# A nanobody against the DNA mismatch repair protein MutT

The binder covers a patch of Chloroflexota MutT made of several strands, their adjoining loops and the end of a helix. Exposed backbone, leucine side chains and charged groups lie close together on this surface.

The target sequence is: MTNDQIRPQVGVGVVFLQGSRVFLAKRHGSHGEDTWASAGGHLEMGETLEECARREAMEELGVTVGDLRFLCVTNIIAYDKHYLDIEFLGDIGEQEPVLAEPEAFTESGWFPLDDLPQPLFEAVRYALDSLDTGQYYYPGC

The starting nanobody is: QVQLVESGGGLVQVGGSLRLSCVVSGSDFDQFYMGWYRQAPGKRREMVADINSSGDTFYAGSVKGRFTISRDNAKKTSYLQMNNVKPEDTGVYYCRLIDRRIYWGQGTQVTVSS

Backbone model:
Amino acid sequence: MTNDQIRPQVGVGVVFLQGSRVFLAKRHGSHGEDTWASAGGHLEMGETLEECARREAMEELGVTVGDLRFLCVTNIIAYDKHYLDIEFLGDIGEQEPVLAEPEAFTESGWFPLDDLPQPLFEAVRYALDSLDTGQYYYPGC
Amino acid sequence: QVQLVESGGGLVQVGGSLRLSCVVSGSDFDQFYMGWYRQAPGKRREMVADINSSGDTFYAGSVKGRFTISRDNAKKTSYLQMNNVKPEDTGVYYCRLIDRRIYWGQGTQVTVSS
Repeated sequence: MTNDQIRPQVGVGVVFLQGSRVFLAKRHGSHGEDTWASAGGHLEMGETLEECARREAMEELGVTVGDLRFLCVTNIIAYDKHYLDIEFLGDIGEQEPVLAEPEAFTESGWFPLDDLPQPLFEAVRYALDSLDTGQYYYPGC
Repeated sequence: QVQLVESGGGLVQVGGSLRLSCVVSGSDFDQFYMGWYRQAPGKRREMVADINSSGDTFYAGSVKGRFTISRDNAKKTSYLQMNNVKPEDTGVYYCRLIDRRIYWGQGTQVTVSS
């Protein structure tokens, strides 16, 4: 038996854009407390990465994601955690996100890409860099 | 490599109409989001209109009801129809494409005159 209690987990995040604005929510009650993040969570047994992105968006924000576009993979070692993070760009059309998990997020909004709230959660920081640069693999450190 | 070319800018009278076009060229891209942004002298670049892959549209409040964005995916082109233009619509209009990455055009000048 391998020691699965000390292995990295897999995280999945999804970024939503509306024009030049990104939807961000301020994390609460978990690692990266008080940092601004996109929707996301842990990959569960038996689901695809896309299924995870869609499930987390619905659970956290009450939105149904249409098209998804892969952005990047990041080996995140931060917040006393180690996880492999997969980020998507998602299309939610005209839907307005609503914080459905107030125990996980305290505030939210649409922020200009050139005037983002700080600090950003590490996963979304890489995802937004990927949107700007086209880089799709981040080794971490 | 991906290039965005805007056209259709120029001088237009208050209350008039103008149609901007943005043609995307290159290889290895898809059209996820297409949009139009503008920058007036001394101001930040702002979103004017955006259209997603499903055809849903989004507009700045200042242009809603006057401007219409559309796209023709086969021609890799987005359009901005500007009706009933006002002096505050003057600025440089930029095409934006998002595939996996954000791309910007060079911009086209629109000047609204009385």

Numbering runs sequentially along each chain and follows no antibody scheme. All structures and outcomes here are computed predictions, and none has been tested by experiment. Each step makes one substitution in the incumbent, the best binder so far, and is judged against it.

## CDR3 at the end of the helix

Step 1 raises a flag on p.Ile102Arg: a large affinity loss is predicted. In CDR3, Ile102 rests against the target's Leu131, and their backbones share a hydrogen bond. The arginine variant cannot be placed reliably on the target. A long, charged side chain is probably a poor partner for this leucine.

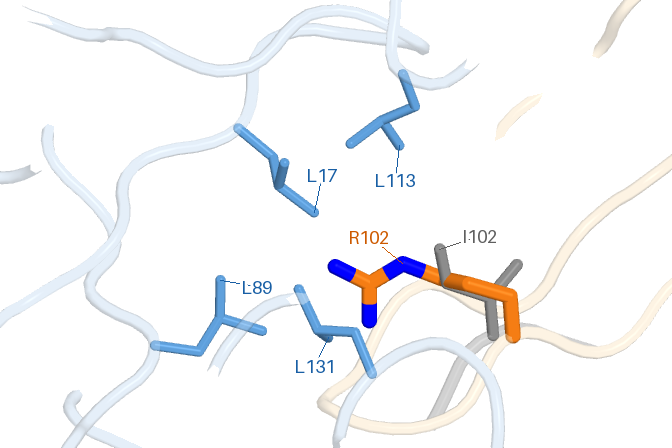
The p.Ile102Arg variant is laid onto the earlier pose near target Leu17, Leu89, Leu113 and Leu131, with the old side chain gray, the new one orange and target residues blue. Dashes in these pictures mark polar contacts in a single prediction; only those that persist from model to model count as bonds in the text.

In step 2, the p.Arg101Ile variant is predicted to bind less tightly than the incumbent. Arg101, also in CDR3, hydrogen-bonds to the backbone of target Asp132 and lies against Thr133 and Gly134, where the helix ends. Isoleucine is shorter and has no side-chain donor, which may explain why no dependable binding mode emerges.

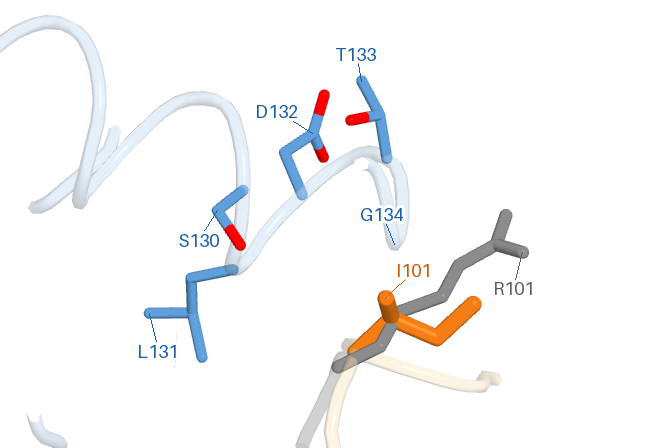
Substitution p.Arg101Ile is shown with target residues Ser130 through Gly134.

When p.Arg101Tyr is applied in step 3, contact with the target should weaken greatly. The variant's position is again uncertain. Tyrosine can donate a hydrogen bond, but its rigid, neutral ring seems unable to follow arginine's path to the Asp132 backbone. The starting design remains the incumbent.

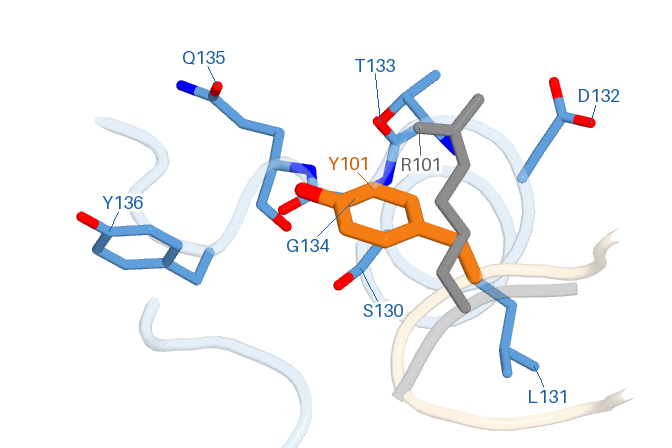
The p.Arg101Tyr variant is laid onto the earlier pose beside target residues Ser130 through Tyr136.

## The CDR1 rim, the helix and the Gly19 loop

In step 4, the predicted affinity of the p.Gln31Leu variant comes out ahead, and it becomes the incumbent. Gln31, in CDR1, has no consistent partner on the target, and leucine only grazes target Arg69. Meanwhile, the binder's Tyr33 loses its contact with Leu89 and its hydrogen bond to the Gly90 backbone. These contacts do not explain the gain.

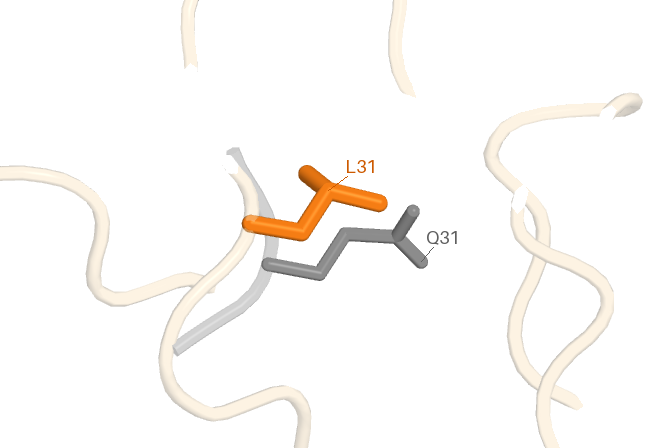
Substitution p.Gln31Leu is shown, with no target residue near enough to draw.

In step 5, p.Arg101Met makes predicted binding much weaker. In the new incumbent, Arg101 hydrogen-bonds to the backbones of target Asp132 and Thr133 while still lying against Thr133 and Gly134. Methionine offers a long, flexible chain without the charged tip, and its variant finds no reliable placement. Length and flexibility alone appear insufficient.

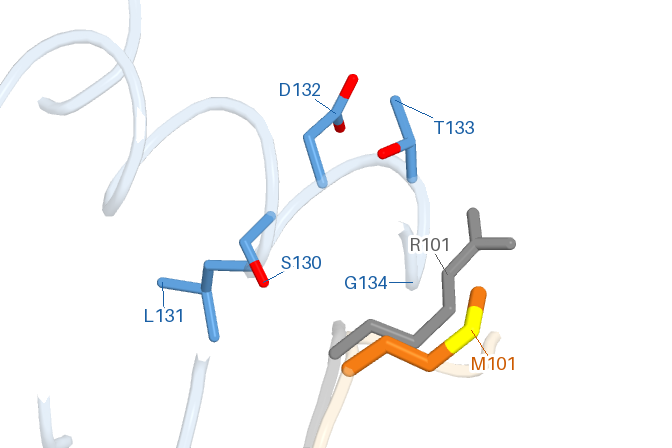
Substitution p.Arg101Met is shown with target residues Ser130 through Gly134.

With p.Ile102Thr in step 6, the binder is expected to bind less tightly. Threonine keeps the backbone pairing with target Leu131 and adds a side-chain hydrogen bond to that backbone, but gives up isoleucine's packing. Elsewhere, binder Asp30 gains a salt bridge with Arg69 and Ser53 gains a hydrogen bond to Asp91, while Tyr33 loses its bond to Asp91 and Arg100 its bond to the Leu71 backbone. Together with the arginine result, this suggests that position 102 needs a nonpolar side chain.

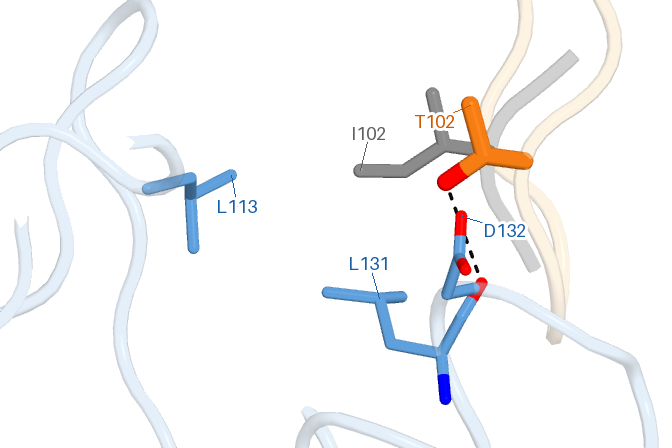
Substitution p.Ile102Thr is shown with target Leu113, Leu131 and Asp132.

Step 7 flags p.Asp50His for a large predicted loss of affinity. Asp50, in CDR2, only brushes target Gly19 in the incumbent, yet the histidine variant has no trustworthy orientation. The ring may crowd the target's loop, although so light a contact leaves the size of the loss unexplained.

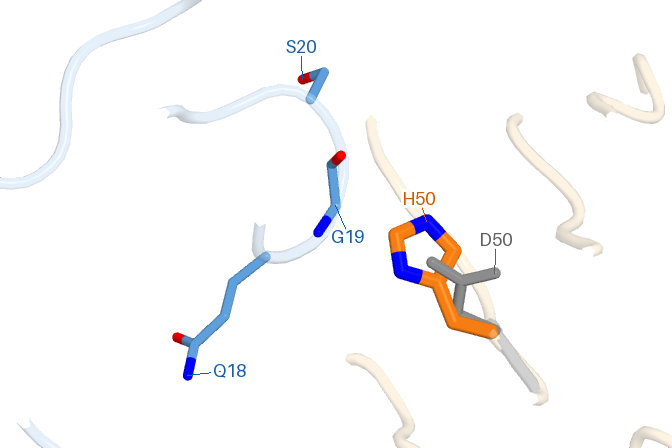
The p.Asp50His variant is laid onto the earlier pose beside target Gln18, Gly19 and Ser20.

In step 8, the complex with the p.Arg101Gln variant is modelled as far weaker than the incumbent's, and its geometry is uncertain. Glutamine can donate hydrogen bonds, but it is shorter than arginine and neutral. Since isoleucine, tyrosine and methionine also fall short, the backbone of target Asp132 and Thr133 probably favors arginine's combination of reach, donors and positive charge. Arg101 stays.

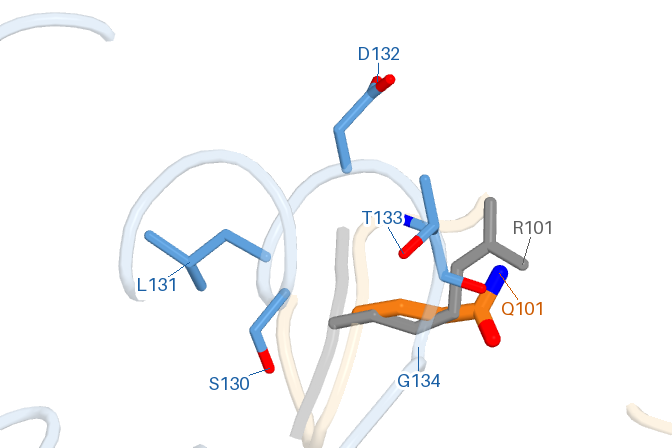
Substitution p.Arg101Gln is shown with target residues Ser130 through Gly134.

## The Gln18 and Arg69 patches

When p.Phe58Trp is applied in step 9, contact with the target should strengthen. In the incumbent, Phe58 of CDR2 lies against target Gly93 and Glu94. Tryptophan keeps both and also reaches Gln18, so its broader ring plausibly covers more of this surface, where glycine leaves the backbone accessible. The new incumbent carries Leu31 and Trp58.

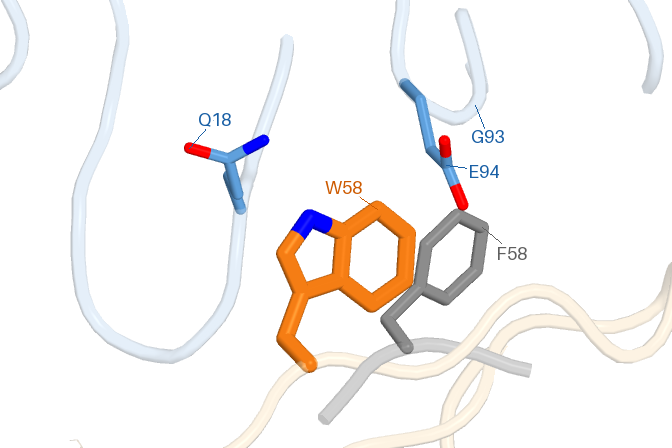
Substitution p.Phe58Trp is shown with target Gln18, Gly93 and Glu94.

In step 10, the predicted affinity of the p.Arg100Tyr variant comes out far behind. Arg100, in CDR3, hydrogen-bonds to the backbone of target Leu71, and with tyrosine there the binder cannot be positioned with confidence. As at position 101, a stiff ring seems a poor replacement for a flexible donor that reaches the target's main chain.

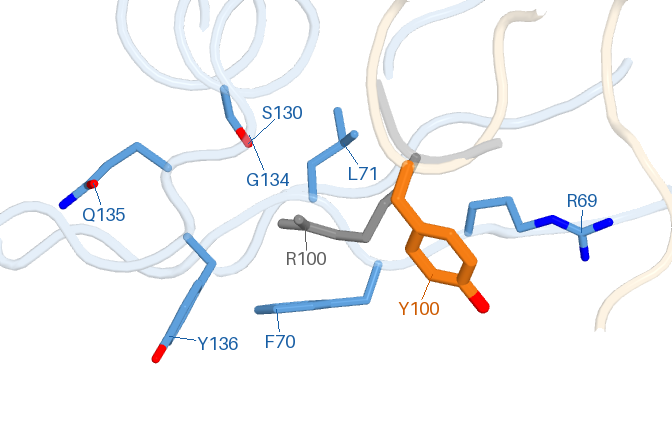
Substitution p.Arg100Tyr is shown with target Arg69, Phe70, Leu71 and Gly134 among its neighbors.

In step 11, p.Phe32Leu makes predicted binding much stronger. Phe32, in CDR1, sits against target Asp67, Arg69, Leu89, Gly90 and Asp91. Leucine keeps all of these except Gly90. No new contact accounts for the gain, but a smaller, branched side chain may fit more comfortably against Leu89 and its charged neighbors. Leu32 joins Leu31 and Trp58 in the incumbent.

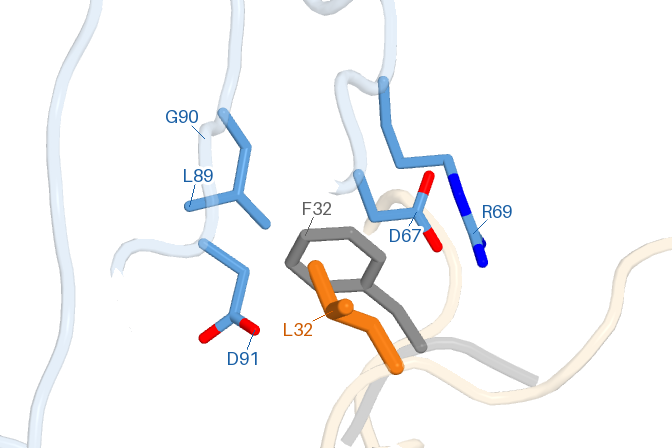
Substitution p.Phe32Leu is shown with target Asp67, Arg69, Leu89, Gly90 and Asp91.

With p.Trp58Phe in step 12, the binder is expected to bind far less tightly. Trp58 now spans target Gln18, Gly19, Gly93 and Glu94. Restoring phenylalanine loses Gly93, and the binder's Asp50 also loses its packing against Gly19. The larger ring is thus favored with either phenylalanine or leucine at position 32, probably because it bridges the two stretches of target more fully.

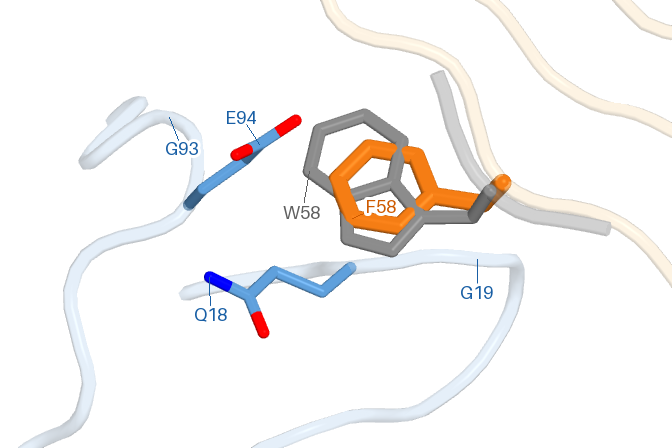
Substitution p.Trp58Phe is shown with target Gln18, Gly19, Gly93 and Glu94.

Step 13 puts a flag on p.Asp99Gly: affinity is predicted to fall. Asp99, in CDR3, hydrogen-bonds through its backbone to target Arg69, whereas glycine makes only glancing contact. The binder's Asp30 gains packing and a salt bridge with Arg69, evidently without making up the difference. Glycine may loosen the loop that presents the backbone, and it also removes a negative charge near the arginine.

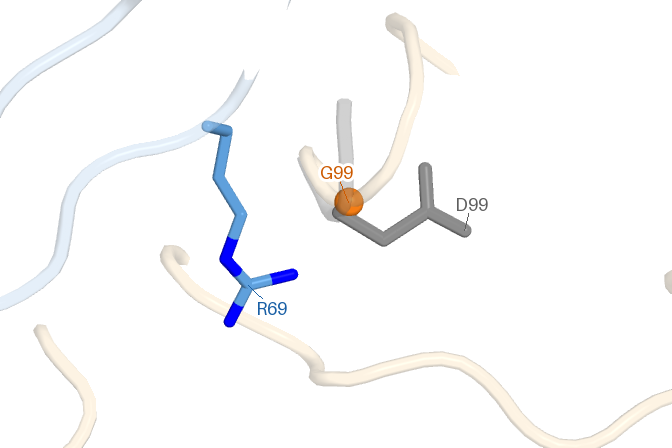
Substitution p.Asp99Gly is shown with target Arg69.

## Around Asp91 and Asp67

In step 14, the p.Tyr33Ser variant is predicted to bind much less tightly than the incumbent. Tyr33, in CDR1, lies against target Leu17 and Asp91 and hydrogen-bonds to both, in the case of Leu17 through the target's backbone. The serine variant has no well-defined placement. Serine keeps a hydroxyl but presumably lacks the ring needed to fill the space and carry that hydroxyl to its partners.

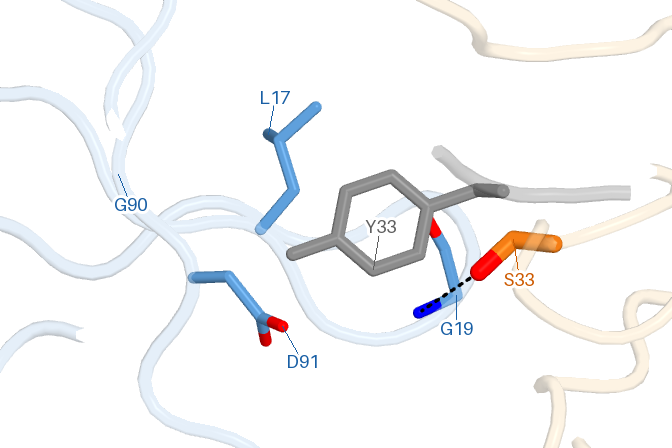
Substitution p.Tyr33Ser is shown with target Leu17, Gly19, Gly90 and Asp91.

When p.Asn52Val is applied in step 15, contact with the target should weaken sharply. Asn52, in CDR2, touches target Asp91 and hydrogen-bonds to it. Valine is similar in size, but its variant yields no reliable complex. A nonpolar side chain here would likely shield the carboxylate from water without offering it a bond in return.

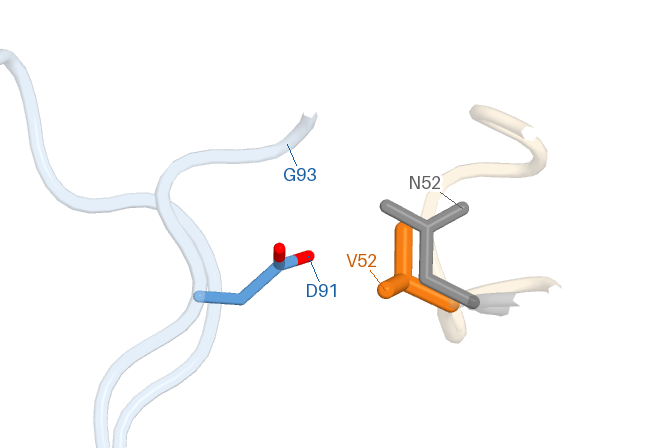
Substitution p.Asn52Val is shown with target Asp91 and Gly93.

In step 16, the predicted affinity of the p.Leu31Phe variant comes out about even. Both side chains only graze target Arg69, so the added ring apparently finds nothing more to cover at this edge of CDR1. The incumbent keeps Leu31.

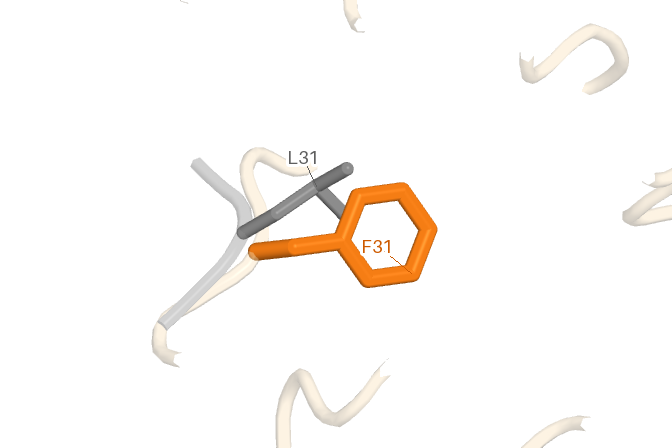
Substitution p.Leu31Phe is shown, with the target too distant for any residue to be drawn.

In step 17, p.Ser53Lys leaves predicted binding essentially no different. Ser53, in CDR2, lightly touches target Asp67. Lysine forms a salt bridge with it but also brings positive charge close to target Arg69. The binder's Tyr37, Arg96 and Arg100 gain hydrogen bonds to the Ser20 backbone, the Gly19 backbone and Ser130, respectively, while Leu32 loses Asp91 and Tyr33 loses its packing and bond with Leu17. Gains and losses seem to cancel, and Ser53 stays.

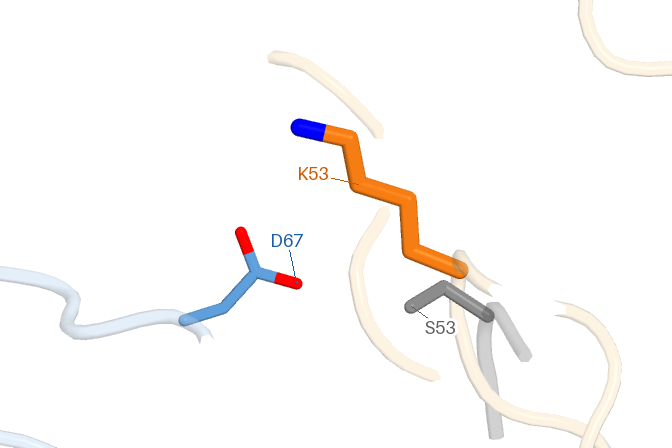
Substitution p.Ser53Lys is shown with target Asp67.

With p.Tyr33His in step 18, the binder is expected to bind far less tightly, and its position on the target becomes uncertain. Histidine has both a ring and hydrogen-bonding groups, but it is shorter than tyrosine. Taken with serine, it suggests that engaging target Leu17 and Asp91 together requires tyrosine's full reach.

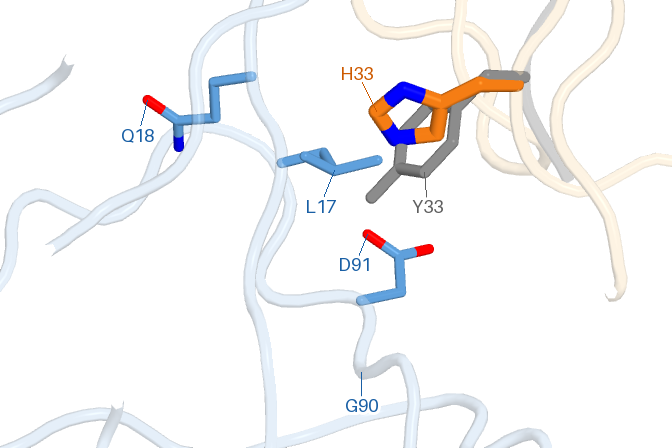
Substitution p.Tyr33His is shown with target Leu17, Gln18, Gly90 and Asp91.

## The whole interface

The best design carries p.Gln31Leu, p.Phe32Leu and p.Phe58Trp. It is predicted to bind far better than the starting nanobody, and its interface is modelled with confidence.

Its sequence is: QVQLVESGGGLVQVGGSLRLSCVVSGSDFDLLYMGWYRQAPGKRREMVADINSSGDTWYAGSVKGRFTISRDNAKKTSYLQMNNVKPEDTGVYYCRLIDRRIYWGQGTQVTVSS

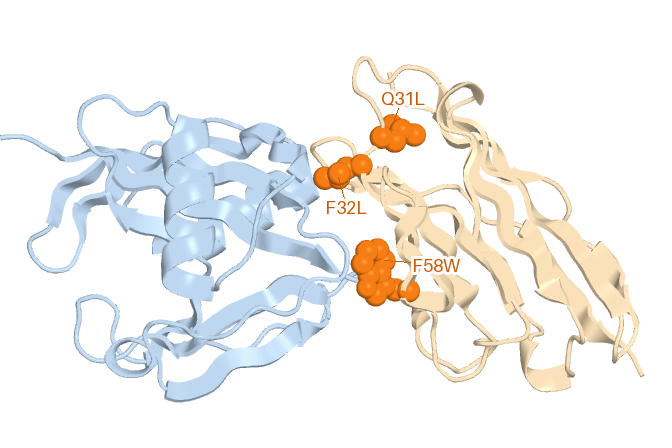
The whole final complex is shown with the target pale blue, the binder pale orange and the side chains that differ from the start as orange spheres.

On the strands, the predictions favor close fit and a well-placed donor: a compact nonpolar Leu32 against target Leu89, a full-length Tyr33 between Leu17 and Asp91, and a polar Asn52 beside Asp91. Across target Gln18, Gly19, Gly93 and Glu94, they favor the broad ring of Trp58. In CDR3, they favor Asp99 near target Arg69, long positive donors at positions 100 and 101 for the exposed backbone, and a nonpolar Ile102 against Leu131. The rim is more tolerant, with leucine or phenylalanine faring alike at position 31 and serine or lysine at 53.

The predictions argue against replacing either CDR3 arginine with the neutral residues tried, shortening Tyr33 or Trp58, and placing histidine at 50, valine at 52, glycine at 99 or a polar side chain at 102. They also caution against judging a substitution by a new salt bridge or hydrogen bond alone, since on this surface such bonds can come at the cost of contacts already in place.